The binder covers a patch of the LPS-assembly lipoprotein from Paracoccaceae where a strand runs through a polar loop into a helix bearing both hydrophobic and charged side chains. Another loop and a second helix border the patch.

Target sequence: MSSFNRRFLLGLLALAPAACTFTPAYAPGGPAAGLQNAVRVDNPDSKNSFDLVERLEERLGRPQTPRFALRYTITTKSIGVGITPENATTRYNLNGTVDWVLTDLAGTTVTQGRAQSFTSWSATGSTVAGLSAEEDAAYRLMRILADQIVTRLVASAGSIL

The starting design is a 91-residue minibinder: ERTIDLDDRDRDDVILRGQLLVRSVDVSRRDPATVTVRLENGERFRVRGDRLEIVRDDDDDRVFVLYDRDDNRGYIFIDDGRLYVRIRPRR

Predicted structure:
């Protein structure tokens, strides 16, 4: 009895290696191209989410017919890290965490994750007009956290698209 | 008074980050939808769009989202009496 005839040979041809083509994740035709203009980010409800959403939309586009919804929860904490010999605090870290969930339009979780980072600011520096060093640190932190979320979504594109 | 129309193709990028204090806010959901902010300095700031979503409307925390006809979002946030605005140029 022979079970390895032309059917087995055709099965081997179907396993021929696909050409490995490197394509930038965001370029047209790239593996993450389907994420552009496909993600509706939850509306901001705070100063930090205002800045986070701005960066997320800058990177992911502004959806007209979304395929996914992105929810998030932002937590920040300021911690003194620099001290003079007189025990005066000279520097702070602003630590931030974003717990995020990507769902389809029915609300089913597709993927989720956590972004974490920090920025620093000087308590002894002068403030530029209209923006304090602490406010600038928070703005920069939200952009870093948004970029981590986008990087994670891009890395997951093959499984979620 | 400054008025921003979200459907204006030549609209500028507008960013306000709490530098201005808010005296009152008037909201209309009619066509066009508007949010008009009266500032403590006596000036007015108005945004006009195709559709308005009120995300939060508490005494001290108010969040409005206006949409242009392409569903691009303009954000108006009032936190502790301070005005925050982010309006991106149209694509």
């Amino acid at each position: 009895m022979s079970s390895f005839n032309r059917r087995f040979l055709l099965g081997l041809l179907a396993l021929a290696p696909a050409a490995c083509t490197f394509t930038p994740a965001y370029a047209p035709g790239g593996p993450a191209a389907g994420l552009q203009n496909a993600v509706r980010v939850d509306n901001p409800d705070s100063k930090n989410s205002f800045d986070l959403v701005e960066r997320l939309e800058e990177r992911l586009g502004r959806p007209q017919t979304p395929r996914f919804a992105l929810r998030y929860t932002i937590t920040t904490k300021s911690i003194g890290v620099g001290i003079t010999p007189e025990n005066a605090t000279t520097r702070y870290n602003l630590n931030g965490t974003v717990d995020w969930v990507l769902t389809d339009l029915a609300g089913t979780t597709v993927t989720q994750g956590r972004a974490q980072s920090f920025t620093s600011w000087s308590a002894t520096g002068s403030t530029v007009a209209g923006l304090s060093a602490e406010e600038d640190a928070a703005y920069r932190l939200m952009r870093i956290l948004a970029d981590q979320i986008v990087t994670r979504l891009v890395a997951s594109a093959g499984s979620i698209l | 008074e400054r008025t921003i129309d979200l459907d204006d193709r030549d609209r500028d990028d507008v960013i306000l980050r709490g530098q201005l204090l808010v005296r009152s806010v008037d909201v209309s959901r009619r066509d066009p939808a508007t949010v008009t902010v009266r500032l403590e300095n006596g000036e007015r700031f108005r945004v006009r769009g195709d559709r308005l979503e009120i995300v939060r409307d508490d005494d001290d925390d108010r969040v409005f989202v206006l949409y242009d006809r392409d569903d691009n979002r303009g954000y108006i946030f009032i936190d502790d009496g301070r005005l925050y605005v982010r309006i991106r140029p149209r694509r």

All structures and binding effects here are computed, and none has been measured. Each mutant is compared with the template, meaning the best design so far.

## Mutant 1: R30E

Binder Arg30 sits in a loop with no lasting target contact. R30E reverses its charge, and predicted binding stays about the same. Glu30 also has no steady partner, which probably explains the indifference. The template stays.

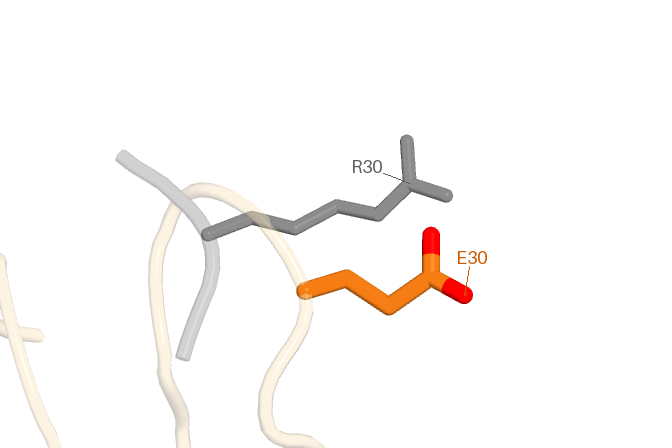
R30E, with no target residue near enough to draw; close-ups show the old side chain in gray, the new in orange and target residues in blue. In every panel, a dashed line is a polar contact in that particular model; a bond that most other predictions lack is treated as absent in the text.

## Mutant 2: R86F

Arg86, on binder strand 8, lies against target Phe50 and Glu54 and forms a salt bridge with the latter. R86F likely disfavors complex formation in the model and is dropped. The mutant cannot be placed reliably, but a nonpolar ring may be a poor neighbor for the glutamate.

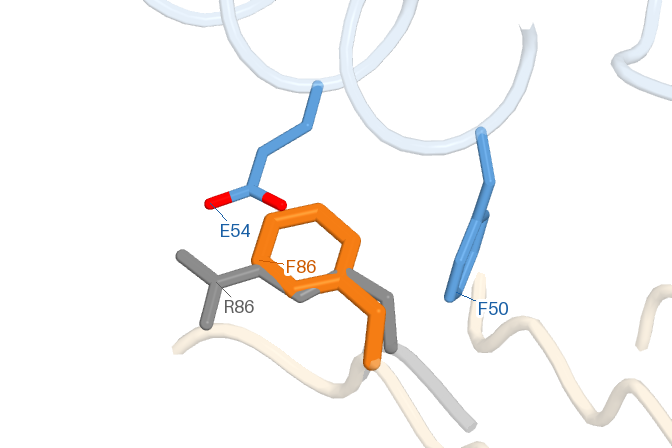
R86F with target Phe50 and Glu54.

## Mutant 3: R73A

From strand 7, binder Arg73 hydrogen-bonds to the target's Val41 backbone and Asn43, and pairs with Glu57. By the model's reckoning, R73A binds more weakly than the template, so Arg73 stays. No dependable pose emerges, but a methyl group can make none of those bonds, which plausibly accounts for the loss.

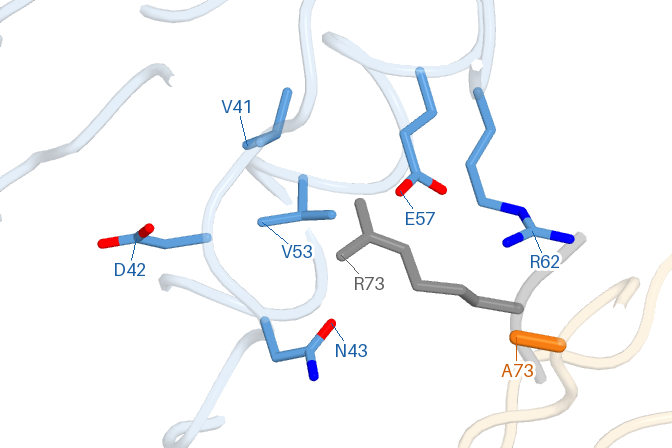
R73A with target Val41, Asn43, Glu57 and their neighbors.

## Mutant 4: R86H

R86H replaces the binder arginine beside target Phe50 and Glu54 with histidine. Predicted affinity hardly moves, and the template is unchanged. His86 touches both residues without the salt bridge, while binder Arg17 takes up pairing with Glu54 and may compensate.

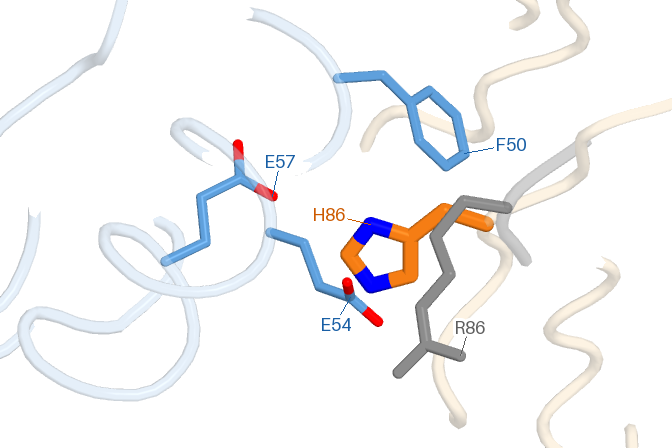
R86H with target Phe50, Glu54 and Glu57.

## Mutant 5: D80R

Asp80 lies in a binder loop and has no steady partner on the target. The binder with D80R is predicted to outbind the template and takes its place.

Arg80 forms a salt bridge with target Glu135. Among other shifts, binder Arg17 and Asp71 pair with target Glu54 and Arg40, respectively. The gain may come from these pairs or from removing a negative charge near an acidic surface.

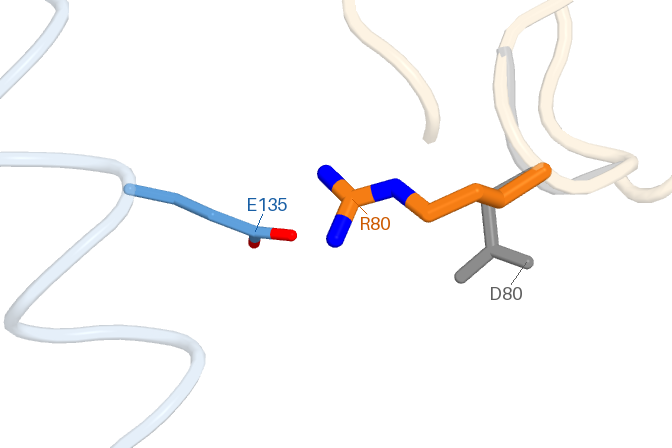
D80R with target Glu135, the old binder overlaid on the new pose.

## Mutant 6: R17Q

Arg17, on binder strand 2, now forms salt bridges with target Asp51 and Glu54 and rests against Tyr139. R17Q is worth a look, because it is predicted to impair binding severely. It yields no trustworthy pose and is discarded. Lost charge pairing may matter in this template, though the cause is uncertain.

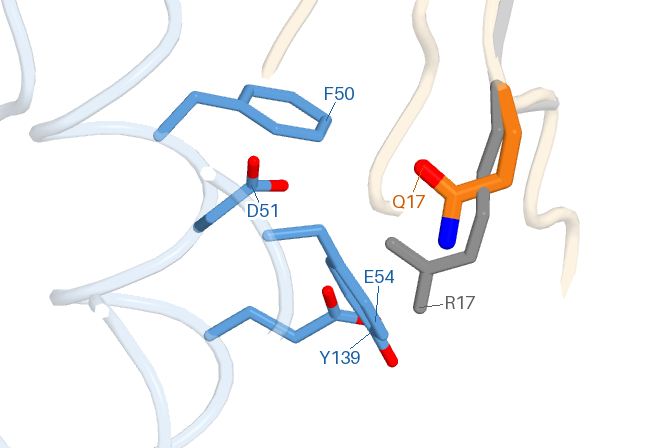
R17Q laid onto the earlier pose, with target Phe50, Asp51, Glu54 and Tyr139.

## Mutant 7: R88L

Binder loop residue Arg88 hydrogen-bonds to the target's Glu54 backbone and touches Glu57 and Arg62, bringing two positive charges together. The prediction is that R88L favors complex formation, and it is carried forward.

Leu88 lies against target Arg62, probably keeping useful packing without the repulsion. Binder Arg11 also ceases to crowd that charge, and binder Arg86 shifts its salt bridge from target Glu54 to Glu57.

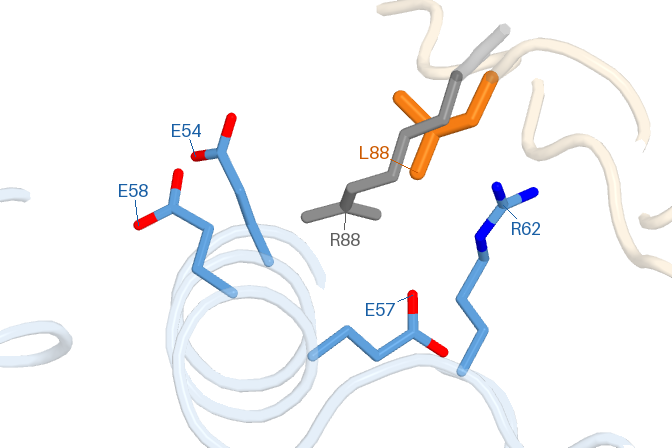
R88L with target Glu54, Glu57, Glu58 and Arg62.

## Mutant 8: E53L

Glu53, on binder strand 5, hydrogen-bonds to target Asn43. The model rates E53L a weaker binder than the template, so Glu53 remains. Leu53 only grazes the asparagine and cannot bond to its amide, a likely cost. Binder Asp79 also comes near the like-charged target Glu135.

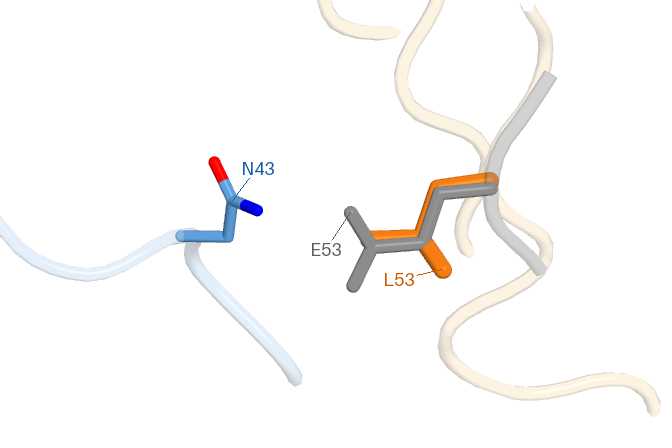
E53L with target Asn43.

## Mutant 9: R80K

Binder Arg80 pairs with target Glu135. Under R80K, computed affinity is essentially unchanged, and the template keeps arginine. Lys80 makes no persistent contact, suggesting that the earlier gain owed more to replacing aspartate with a positive residue than to one particular salt bridge.

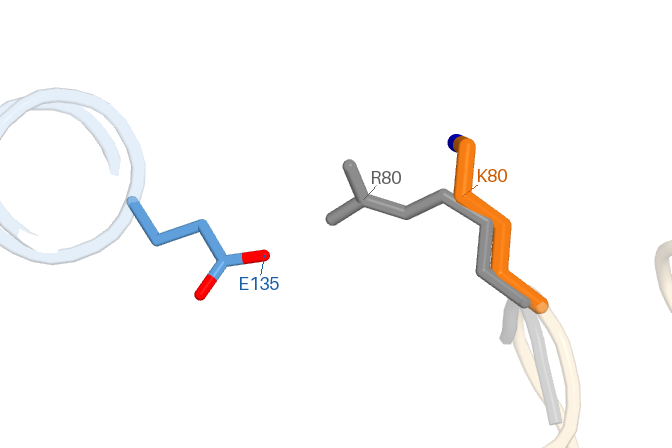
R80K with target Glu135.

## Mutant 10: R86K

Binder Arg86 now lies across target Phe50, Glu54 and Glu57, pairing with the last. With R86K, the binder is expected to underperform the template by a wide margin, and the mutation is dropped.

Lys86 still touches Phe50 but pairs with target Asp51. Binder Val65 loses target Asn43, and binder Arg73 loses target Arg40 and Val41. The new pairing may pull the binder out of position, so charge alone seems insufficient here.

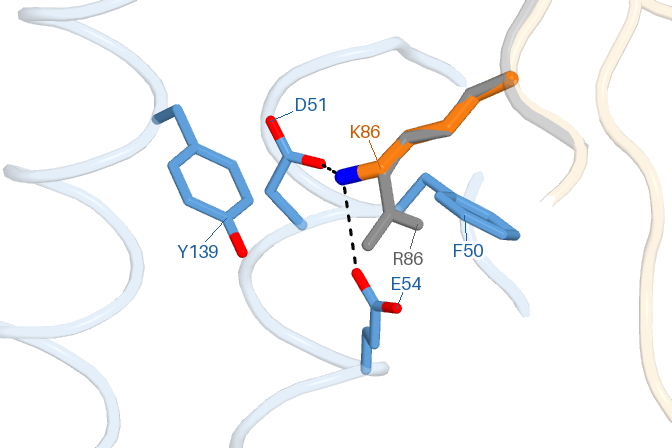
R86K with target Phe50, Asp51, Glu54 and Tyr139, the old binder overlaid on the new pose.

## Mutant 11: F77L

Phe77, on binder strand 7, nestles against target Ser46, Lys47 and Phe50. F77L deserves attention, because it greatly improves predicted binding. This mutant becomes the template.

Leu77 touches the same residues, and binder Asp79 now reaches target Lys47. The smaller hydrophobic side chain may let the surfaces settle together, although the contacts do not explain so large a gain.

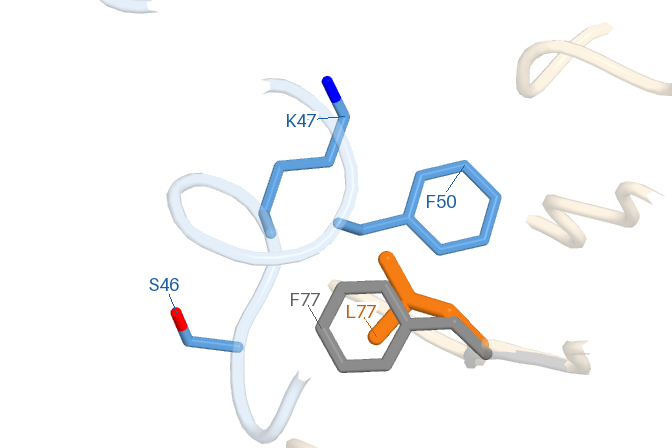
F77L with target Ser46, Lys47 and Phe50.

## Mutant 12: V65E

Val65, on binder strand 6, rests against target Asn43. V65E is predicted to disfavor complex formation strongly and is not kept. Glu65 gains a hydrogen bond to Asn43, but binder Glu53 loses its own, and binder Arg73 parts from target Arg40. The two carboxylates may compete for one amide, and partly burying a charge is probably costly.

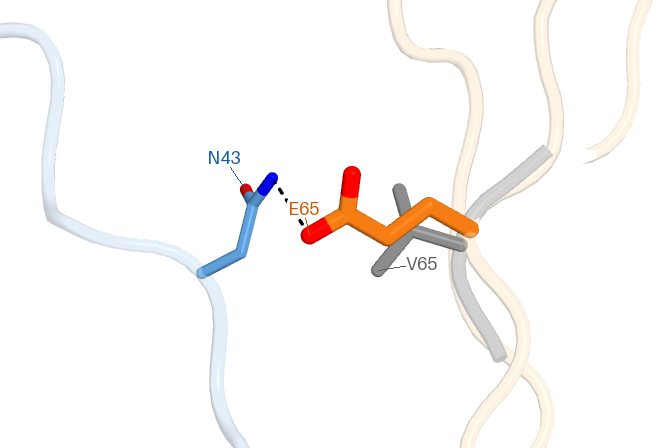
V65E with target Asn43.

## Mutant 13: P89K

Binder loop residue Pro89 hydrogen-bonds through its backbone to target Arg62. By the model's reckoning, P89K binds about as well as the template, which stays. Lys89 holds no steady contact, but the backbone of binder Arg73 now bonds to Arg62, perhaps offsetting the loss.

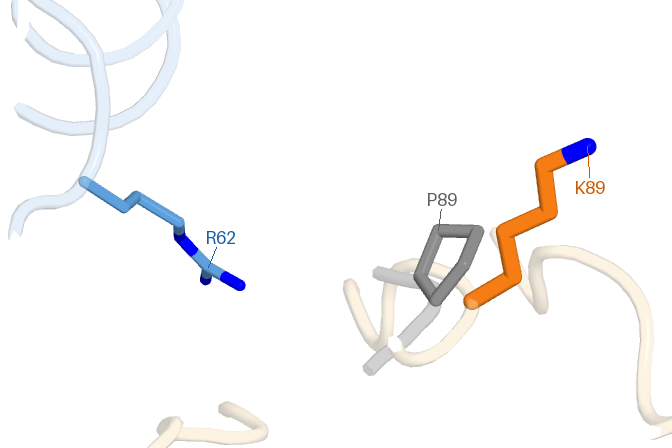
P89K with target Arg62.

## Mutant 14: R56Q

Arg56, on binder strand 5, hydrogen-bonds to the backbone of target Asp45. Under R56Q, modelled affinity holds roughly level, and Arg56 is retained. Gln56 leans on Asp45 without that bond. Packing is gained and lost elsewhere, and these changes may cancel.

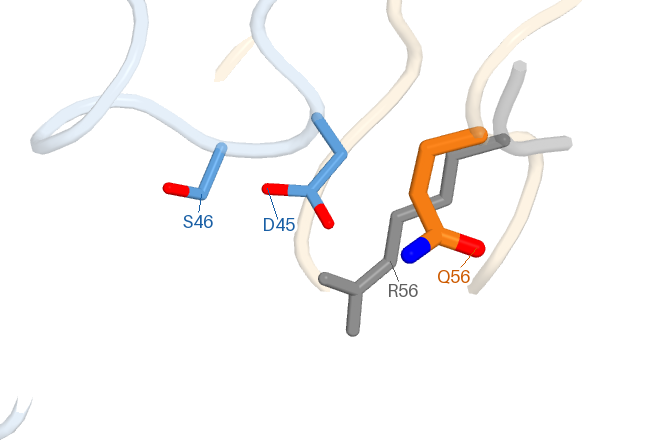
R56Q with target Asp45 and Ser46.

## Mutant 15: R17V

In this template, binder Arg17 pairs only with target Glu54. The binder with R17V roughly matches the template in predicted binding and is not adopted. Val17 makes no stable contact. The contrast with R17Q may reflect the arginine's reduced role by now, but both the template and the replacement differ, so the cause is unresolved.

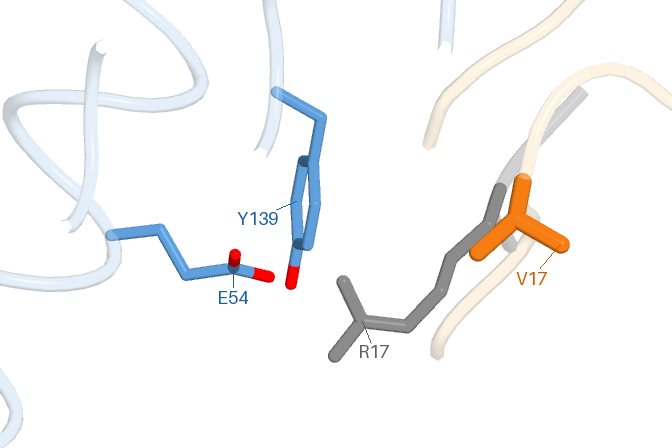
R17V with target Glu54 and Tyr139.

## Mutant 16: R91Q

The binder's C-terminal Arg91 touches the like-charged target Arg62. R91Q is predicted to leave binding much as it was, so the template stands. Gln91 keeps that contact and adds a hydrogen bond from its backbone to target Gln64. A chain end may be too mobile for the relief of repulsion to matter.

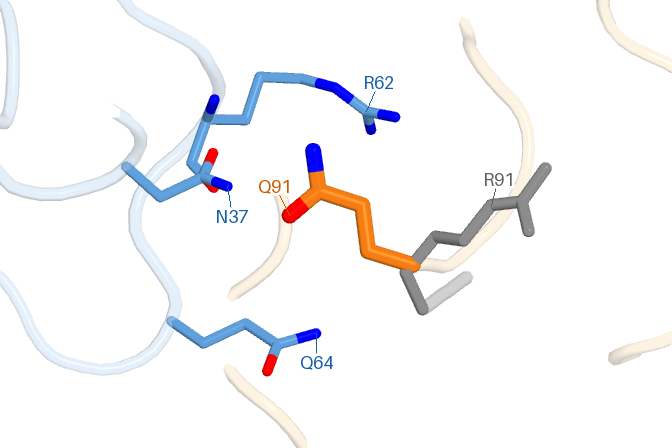
R91Q with target Asn37, Arg62 and Gln64.

## What this target wants

The best design combines D80R, R88L and F77L. It is predicted to bind far better than the start, with a confidently modelled interface.

Its sequence: ERTIDLDDRDRDDVILRGQLLVRSVDVSRRDPATVTVRLENGERFRVRGDRLEIVRDDDDDRVFVLYDRDDNRGYILIDRGRLYVRILPRR

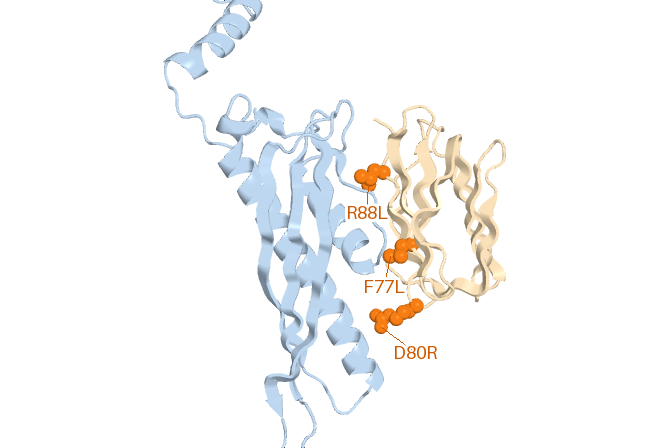
The final complex, with the target pale blue, the binder pale orange and side chains that differ from the start as orange spheres.

At the center, the predictions favor leucine over phenylalanine at binder position 77, against target Lys47 and Phe50. Binder Tyr75 and Tyr84 also cover Phe50, though neither is varied here. Position 86 suits arginine and, on the starting template, histidine, while phenylalanine and especially lysine fare worse.

Around target Asn43, the predictions favor hydrogen bonds from binder Glu53 and Arg73, with a small nonpolar valine at 65. Removing those polar groups or adding a competing glutamate is best avoided.

At the rim, they favor a positive residue at binder position 80, near target Glu135, and leucine rather than arginine at 88, beside target Arg62. Arginine is the cautious choice at binder position 17, while positions 30, 56, 89 and 91 tolerate the mutations tried.